# A minibinder for PhoU, swap by swap

Our starting design is a 69-residue minibinder that sits with its third and fourth helices against a helical face of PhoU, a bacterial accessory protein of the phosphate-specific transport system.

Target sequence: MAQQHDDNQHIVKSYDDEINSLQRRIIQMGGLVEKQVSEAIRALKDRDVEVAARVIDQDDQVDQMEEAIDKEAIRLLATRQPMAVDLRLIAMALKISNDLERIGDYATNMARRSISLAKQPPLKPLYTIPHMAQISQAMVKQILDAYVARDSEQAMAAWHRDDEVDQLYDSLFRELMTYMLEDPRHIPTCVDLLAAAKHVERIGDHACNIAEKVHYMVHGERINRMPRRAQRKDGERADAASGPDR

Starting binder: GREELIRDTKRFIRGLEQGKMTARDVRRYLDANADGDQGYLNVAKQAAYDLSDQEFLNFLKGMLAALEQ

Co-folded model of the target and the binder:
Amino acid sequence: MAQQHDDNQHIVKSYDDEINSLQRRIIQMGGLVEKQVSEAIRALKDRDVEVAARVIDQDDQVDQMEEAIDKEAIRLLATRQPMAVDLRLIAMALKISNDLERIGDYATNMARRSISLAKQPPLKPLYTIPHMAQISQAMVKQILDAYVARDSEQAMAAWHRDDEVDQLYDSLFRELMTYMLEDPRHIPTCVDLLAAAKHVERIGDHACNIAEKVHYMVHGERINRMPRRAQRKDGERADAASGPDR
Amino acid sequence: GREELIRDTKRFIRGLEQGKMTARDVRRYLDANADGDQGYLNVAKQAAYDLSDQEFLNFLKGMLAALEQ
Repeated sequence: MAQQHDDNQHIVKSYDDEINSLQRRIIQMGGLVEKQVSEAIRALKDRDVEVAARVIDQDDQVDQMEEAIDKEAIRLLATRQPMAVDLRLIAMALKISNDLERIGDYATNMARRSISLAKQPPLKPLYTIPHMAQISQAMVKQILDAYVARDSEQAMAAWHRDDEVDQLYDSLFRELMTYMLEDPRHIPTCVDLLAAAKHVERIGDHACNIAEKVHYMVHGERINRMPRRAQRKDGERADAASGPDR
Repeated sequence: GREELIRDTKRFIRGLEQGKMTARDVRRYLDANADGDQGYLNVAKQAAYDLSDQEFLNFLKGMLAALEQ
């Protein structure tokens, strides 16, 4: 009798340790991705090809962390029969690690664009991309802090900032399209600038996806029944088909 | 990948020049094939929506030059 109670408590403690370890893996992956975003933004702003190369070289680390999280989350689901909150924590670890890997991919793509831009004549100074980047970077930090704290209100605060990033992208696109129509020689530079800005906007989108998953993790209910303007920004049906975000 | 995007861009230019395709036709093709170089694809999709057929043809020629470098 007493030994069975001790065995049950021991099993529960080991299980709690495994859940906490999974959370720590997510936090470690988040820290690396946040650093990649920060360095990609710096590479783009400063046209620093050495920083850009470092961001690109480090991308495999993010992929490996996602794979490790996926394997551990699947193992816990298969062997521990998690219930209620624990089930949500483990299931969301699979989804959040995927979103983090996508953010890392977009940071890498920003770095590639900064290398391409460094080879081209500069266009006039544009302040919109640094502004978008600052917002998206802050959103990534905020949703990771919210994940650690299990704070859905903090996550939703980040979620609401995505409209700013989307609106700034739309404004930038219209401005740069004018330059491309005026002088086709501007097209390669403007495409690279718009691609970099689109990667910044995608980082914001995936931060929103993580915020929604933090909300679900805490409350057990989705927020996708709430309208989010960004889902309709580019008019693509593929974005809607890939869920609350791409 | 990149070689396929170059090949498709050349096909779109020919189709627009011959009057066999419109910017809307290209938009539909790109929507169906969303995988690829997201930078050029995303800009091309929006340009196909925003531009006249002639403006879009001019844009694609500039885009092709960038892709071939």

Every structure and outcome here is a prediction, with no experimental measurement behind it.

From the binder's third helix, Tyr40 rests on PhoU's Val191, Val43 on its Val191 and Leu194, and Gln46 on its Phe173. From the fourth, Phe59 meets PhoU's Met180 and Ile187, and Ala66 its Pro188. In the binder's loops, Leu51 lies against PhoU's Met177 and Leu181, while Asp37 forms a salt bridge with its Arg113.

Each round is compared with the current lead, the best design so far.

## 1. Does Q38K give the binder better affinity for PhoU?

Result: No, predicted affinity is poorer, so the starting design stays.

The binder's Gln38 sits in a loop with no consistent hold on PhoU, yet the lysine variant cannot be placed reliably. The added positive charge may be unwelcome, but no lost contact explains it.

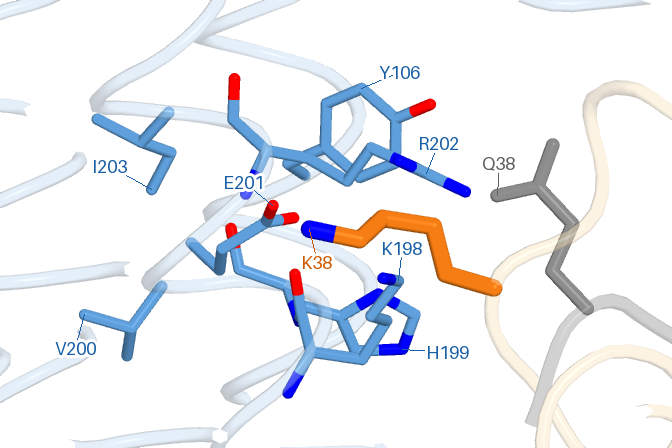
Q38K laid onto the earlier pose near PhoU's Lys198, His199 and Arg202, with the old side chain gray, the new one orange and target residues blue. These views use one predicted model apiece and draw its polar contacts as dashes; only those that persist from model to model count as bonds in the text.

## 2. Is V43I beneficial for engaging PhoU?

Result: No, it is predicted to be detrimental and is dropped.

The binder's Val43 nestles against PhoU's Val191 and Leu194. Isoleucine is also hydrophobic and just one carbon larger, but leaves the binding pose uncertain. Space here is probably tight.

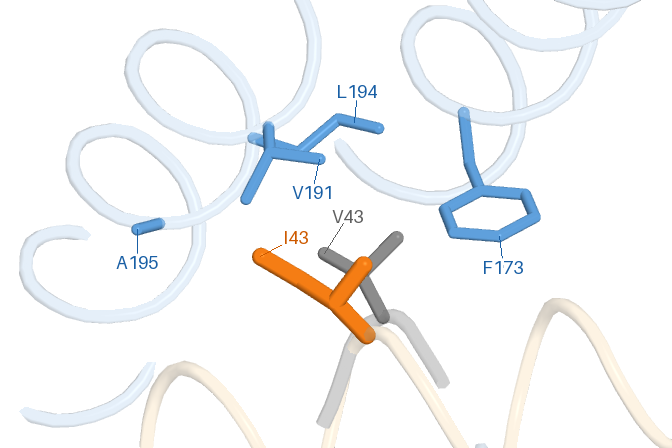
V43I laid onto the earlier pose, beside PhoU's Phe173, Val191 and Leu194.

## 3. What does D37K do to the strength of the complex?

Result: It weakens the modelled complex, so Asp37 stays.

Reversing this loop residue's charge rules out its salt bridge to PhoU's Arg113, and no convincing pose emerges. An attraction has plausibly become a repulsion.

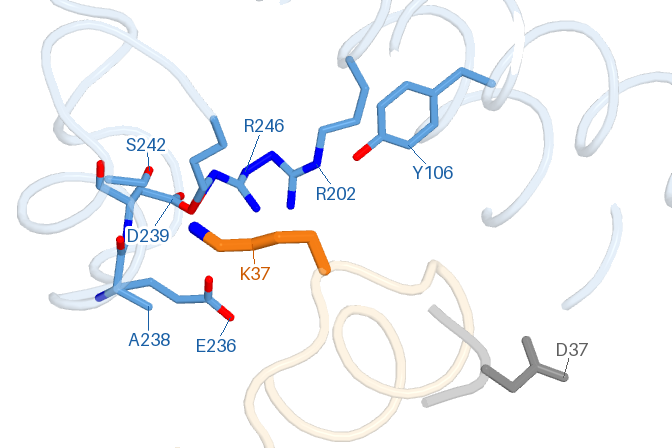
D37K laid onto the earlier pose, with PhoU's Tyr106, Arg202 and Asp239.

## 4. Is F59H positive, negative or null for affinity?

Result: Negative, according to the prediction, and the swap is discarded.

The binder's Phe59 presses against PhoU's Met180 and Ile187. With histidine, the binder's placement becomes doubtful. A smaller, more polar ring likely suits these greasy neighbours less well.

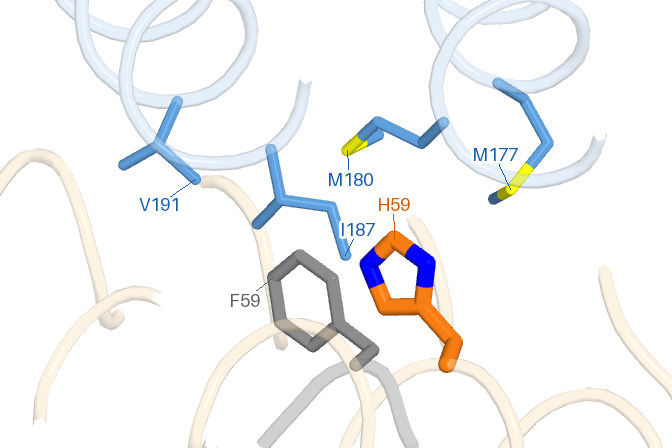
F59H beside PhoU's Met177, Met180, Ile187 and Val191.

## 5. Would N42Q, K45H and E55Y together improve the current lead?

Result: No, they are a predicted setback, and none is kept.

The binder's Asn42 and Lys45, on helix 3, make no lasting contact, while Glu55 on helix 4 only grazes PhoU's Leu181. The variant has no dependable pose, and the blame cannot be assigned to one swap.

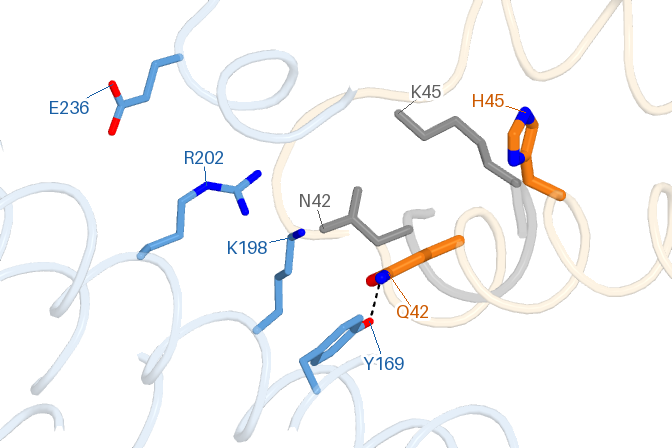
N42Q and K45H with PhoU's Tyr169, Lys198, Arg202 and Glu236.

## 6. Does K45N reduce affinity for PhoU?

Result: No, predicted affinity increases, and this variant becomes the current lead.

Neither lysine nor asparagine at this helix 3 position holds on to PhoU, but the binder shifts on the surface. Removing a long, positive side chain may allow a better seating, though the contacts do not explain the gain.

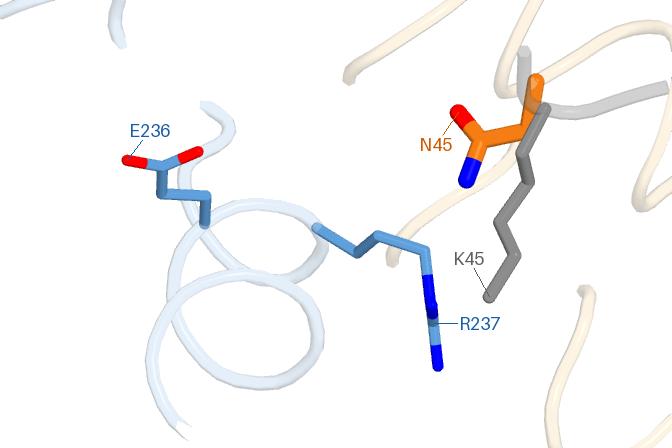
K45N with PhoU's Glu236 and Arg237.

## 7. Does Q46M give better affinity than the current lead has?

Result: No, computed affinity is far poorer, so Gln46 stays.

The binder's Gln46 leans on PhoU's Phe173. Methionine would seem a reasonable partner for an aromatic ring, yet the variant finds no trustworthy pose. That contact offers no clear reason for so large a drop.

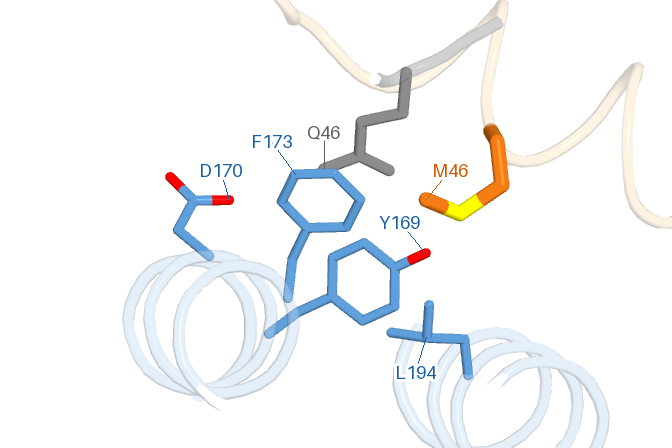
Q46M near PhoU's Tyr169, Asp170, Phe173 and Leu194.

## 8. Can A66Q be regarded as beneficial for binding?

Result: Yes, it is predicted to be beneficial and joins the current lead.

On helix 4, the binder's Ala66 touches PhoU's Ile187 and Pro188. Glutamine keeps Pro188 and trades Ile187 for Pro184. Its greater reach may let it lie along both target prolines without adding charge.

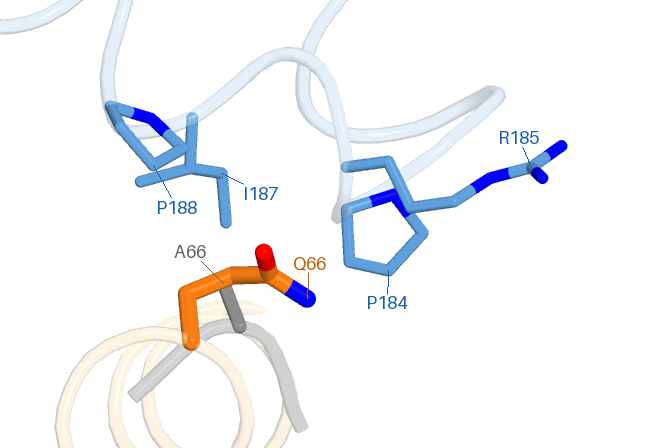
A66Q beside PhoU's Pro184, Arg185, Ile187 and Pro188.

## 9. What does A47M do to the strength of the complex?

Result: It strengthens the modelled complex and is carried forward.

The binder's Ala47, on helix 3, hardly reaches PhoU's Phe173 and Met177. Methionine settles against both, as well as the target's Met180 and Leu181, suggesting that its flexible chain fills an underused hydrophobic patch.

The binder also moves. Its Gln46 picks up PhoU's Tyr169, its Gln38 loses a contact it had acquired with PhoU's His199, and its Leu51 and Phe59 leave PhoU's Met177. The new packing apparently outweighs those losses.

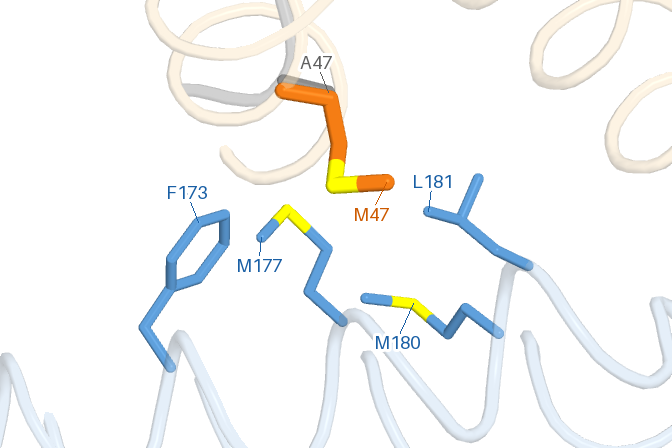
A47M with PhoU's Phe173, Met177, Met180 and Leu181.

## 10. Are R27Y, Y49H and F59I together positive, negative or null?

Result: Strongly negative for predicted affinity, so all are dropped.

In the current lead, Arg27 on helix 2 has no regular partner, Tyr49 on helix 3 brushes PhoU's Arg237, and Phe59 rests on PhoU's Met180 and Ile187. The variant cannot be positioned with confidence. Losing the Phe59 ring is a natural suspect after round 4, but this round does not isolate it.

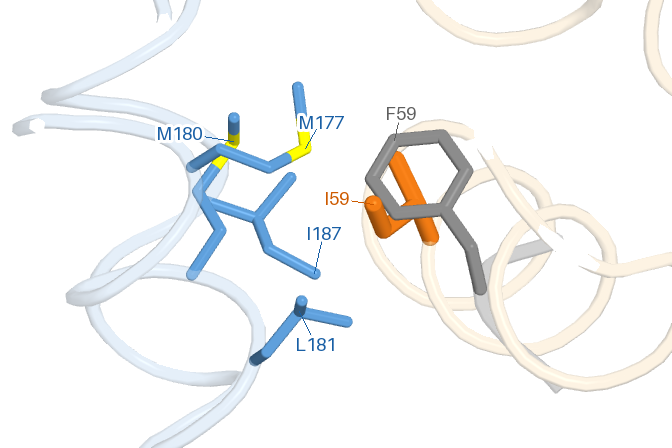
F59I beside PhoU's Met177, Met180, Leu181 and Ile187.

## 11. Would Y40S improve the current lead?

Result: No, it is a large predicted setback, and Tyr40 stays.

By now the binder's Tyr40 spans PhoU's Ile187, Pro188 and Val191, whereas serine only skims Val191. The pose changes, with the binder's Asp37 meeting PhoU's His199 and the binder's Gln66 losing PhoU's Arg185. Both tyrosine and serine carry a hydroxyl, so the broad ring is probably what matters.

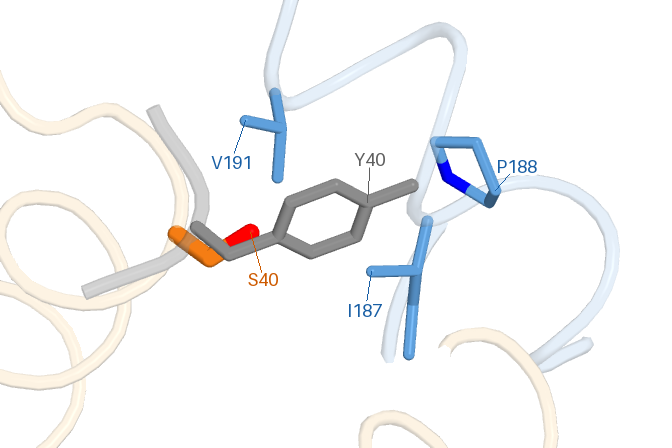
Y40S with PhoU's Ile187, Pro188 and Val191.

## 12. Do G36E, G39A and D50E together reduce affinity?

Result: No, predicted affinity rises, and all three enter the current lead.

The binder's loop residue Gly36 has no stable contact. Glutamate there lies against PhoU's Tyr106, hydrogen-bonds to it, and forms a salt bridge with the target's Arg202.

On helix 3, Ala39 keeps glycine's light touch on PhoU's Arg113 and Val191 and also brushes its Ala195. Glu50 rests on PhoU's Met177, where the shorter aspartate only grazed that residue and Phe173. Meanwhile, the binder's Tyr40 loses PhoU's Ile187. The new polar contacts are an appealing explanation, but the credit belongs to the trio.

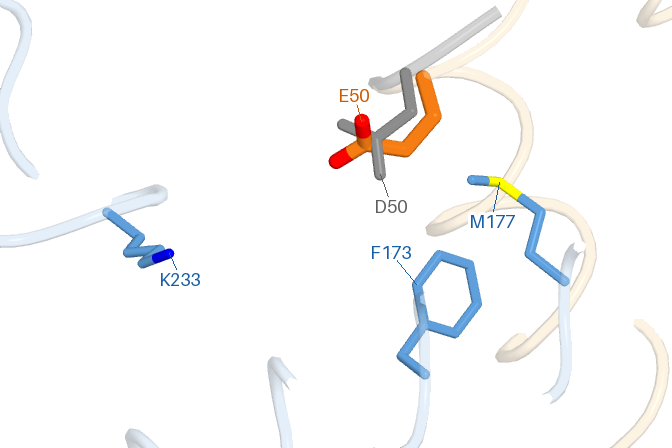
D50E with PhoU's Phe173, Met177 and Lys233.

## 13. Does E50Y give the binder better affinity?

Result: No, predicted affinity is about equal, so Glu50 stays.

Tyrosine keeps the contact with PhoU's Met177 and adds its Phe173, while the binder's Tyr40 regains PhoU's Ile187. The extra packing brings no evident benefit, and the contacts do not reveal why.

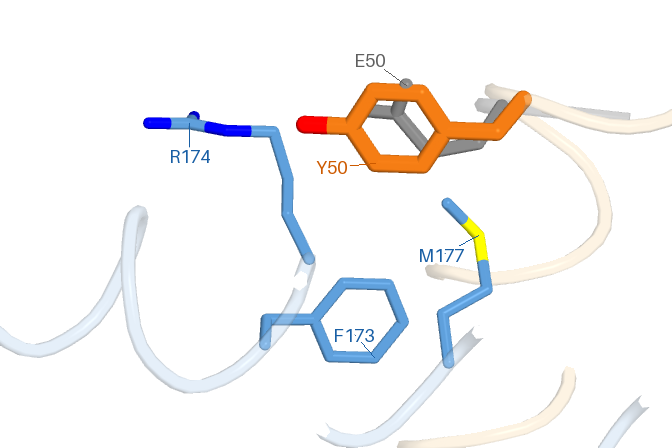
E50Y beside PhoU's Phe173, Arg174 and Met177.

## 14. Is Q46M beneficial on the current lead?

Result: No, it is predicted to be inconsequential and is not kept.

The binder's Gln46 now lies against PhoU's Tyr169 and Phe173, hydrogen-bonding to the tyrosine. Methionine keeps the packing but loses the bond. Perhaps in compensation, the binder's Glu50 gains contact with PhoU's Phe173 and a salt bridge to its Arg174.

The same swap fares far worse in round 7, so its effect depends on the rest of the binder.

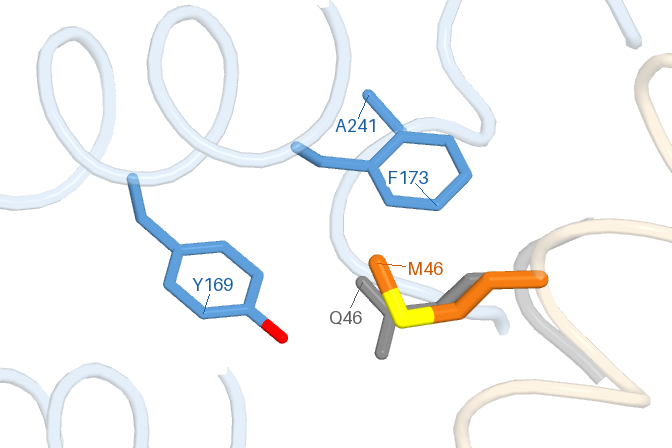
Q46M with PhoU's Tyr169, Phe173 and Ala241.

## 15. What does Q66K do to the strength of the complex?

Result: It weakens the modelled complex, so Gln66 stays.

Both side chains lie along PhoU's Pro184, Arg185 and Pro188, although the pose shifts. With the partners unchanged, a plausible cost is lysine's positive charge beside the target's arginine.

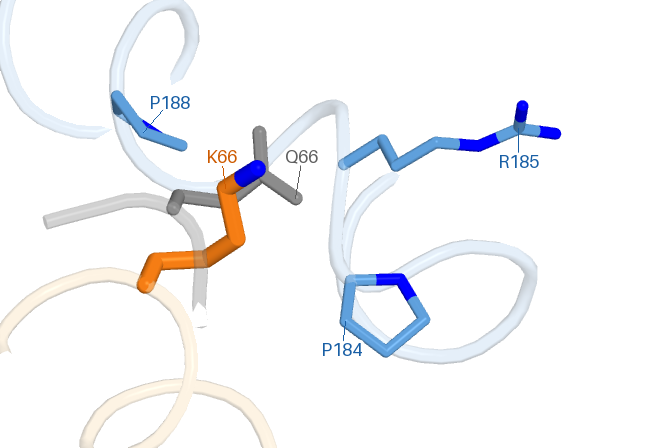
Q66K beside PhoU's Pro184, Arg185 and Pro188.

## 16. Is R24E positive, negative or null for affinity?

Result: Most likely null, by the prediction, and the current lead stands.

The binder's Arg24, on helix 2, makes only glancing contact with PhoU's Asp245, and glutamate has no steady partner. The position seems too peripheral for its charge to matter much.

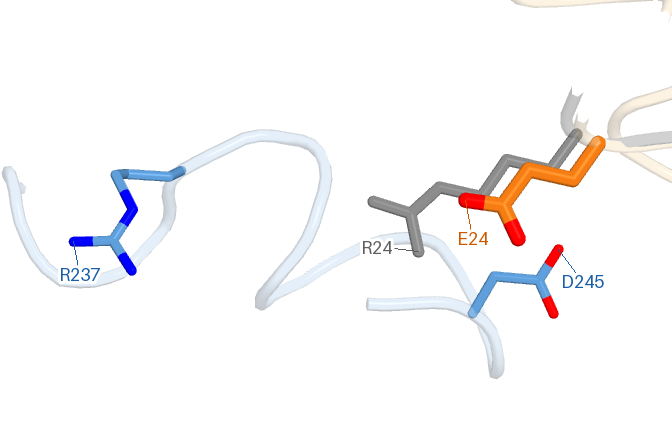
R24E with PhoU's Arg237 and Asp245.

## What PhoU wants from a binder

The best design is the one from round 12. It carries G36E, G39A, K45N, A47M, D50E and A66Q, ranks far above the start in predicted binding, and has a confidently modelled interface.

Final binder: GREELIRDTKRFIRGLEQGKMTARDVRRYLDANADEDQAYLNVANQMAYELSDQEFLNFLKGMLAQLEQ

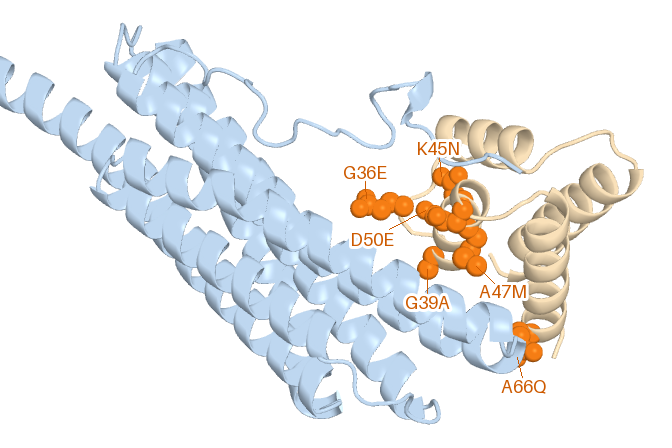
The whole final complex, with PhoU pale blue, the binder pale orange and side chains that differ from the start as orange spheres.

The predictions favor a hydrophobic centre with carefully sized side chains. That means an aromatic ring at binder position 40 over PhoU's Val191, a compact valine at 43 against its Met180, Val191 and Leu194, and a methionine at 47 reaching its Phe173, Met177, Met180 and Leu181. The binder's Phe59 covers PhoU's Met180 and Ile187, supported by the binder's Leu51 on PhoU's Leu181 and Met63 on PhoU's Ile187.

Around that centre, they favor polar residues with reach. Neutral glutamine at binder position 66 suits PhoU's Pro184, Arg185 and Pro188. Glutamate at 36, tested only in combination, pairs with PhoU's Tyr106 and Arg202. The binder's Gln46 meets PhoU's Tyr169 and Phe173, and its Glu50 meets PhoU's Met177, though the final design tolerates methionine at 46 or tyrosine at 50. The binder's Arg27 also forms a salt bridge with PhoU's Asp245, a contact never tested alone.

The predictions argue against lysine at binder positions 37, 38, 45 and 66, and against isoleucine at 43, serine at 40 or histidine at 59.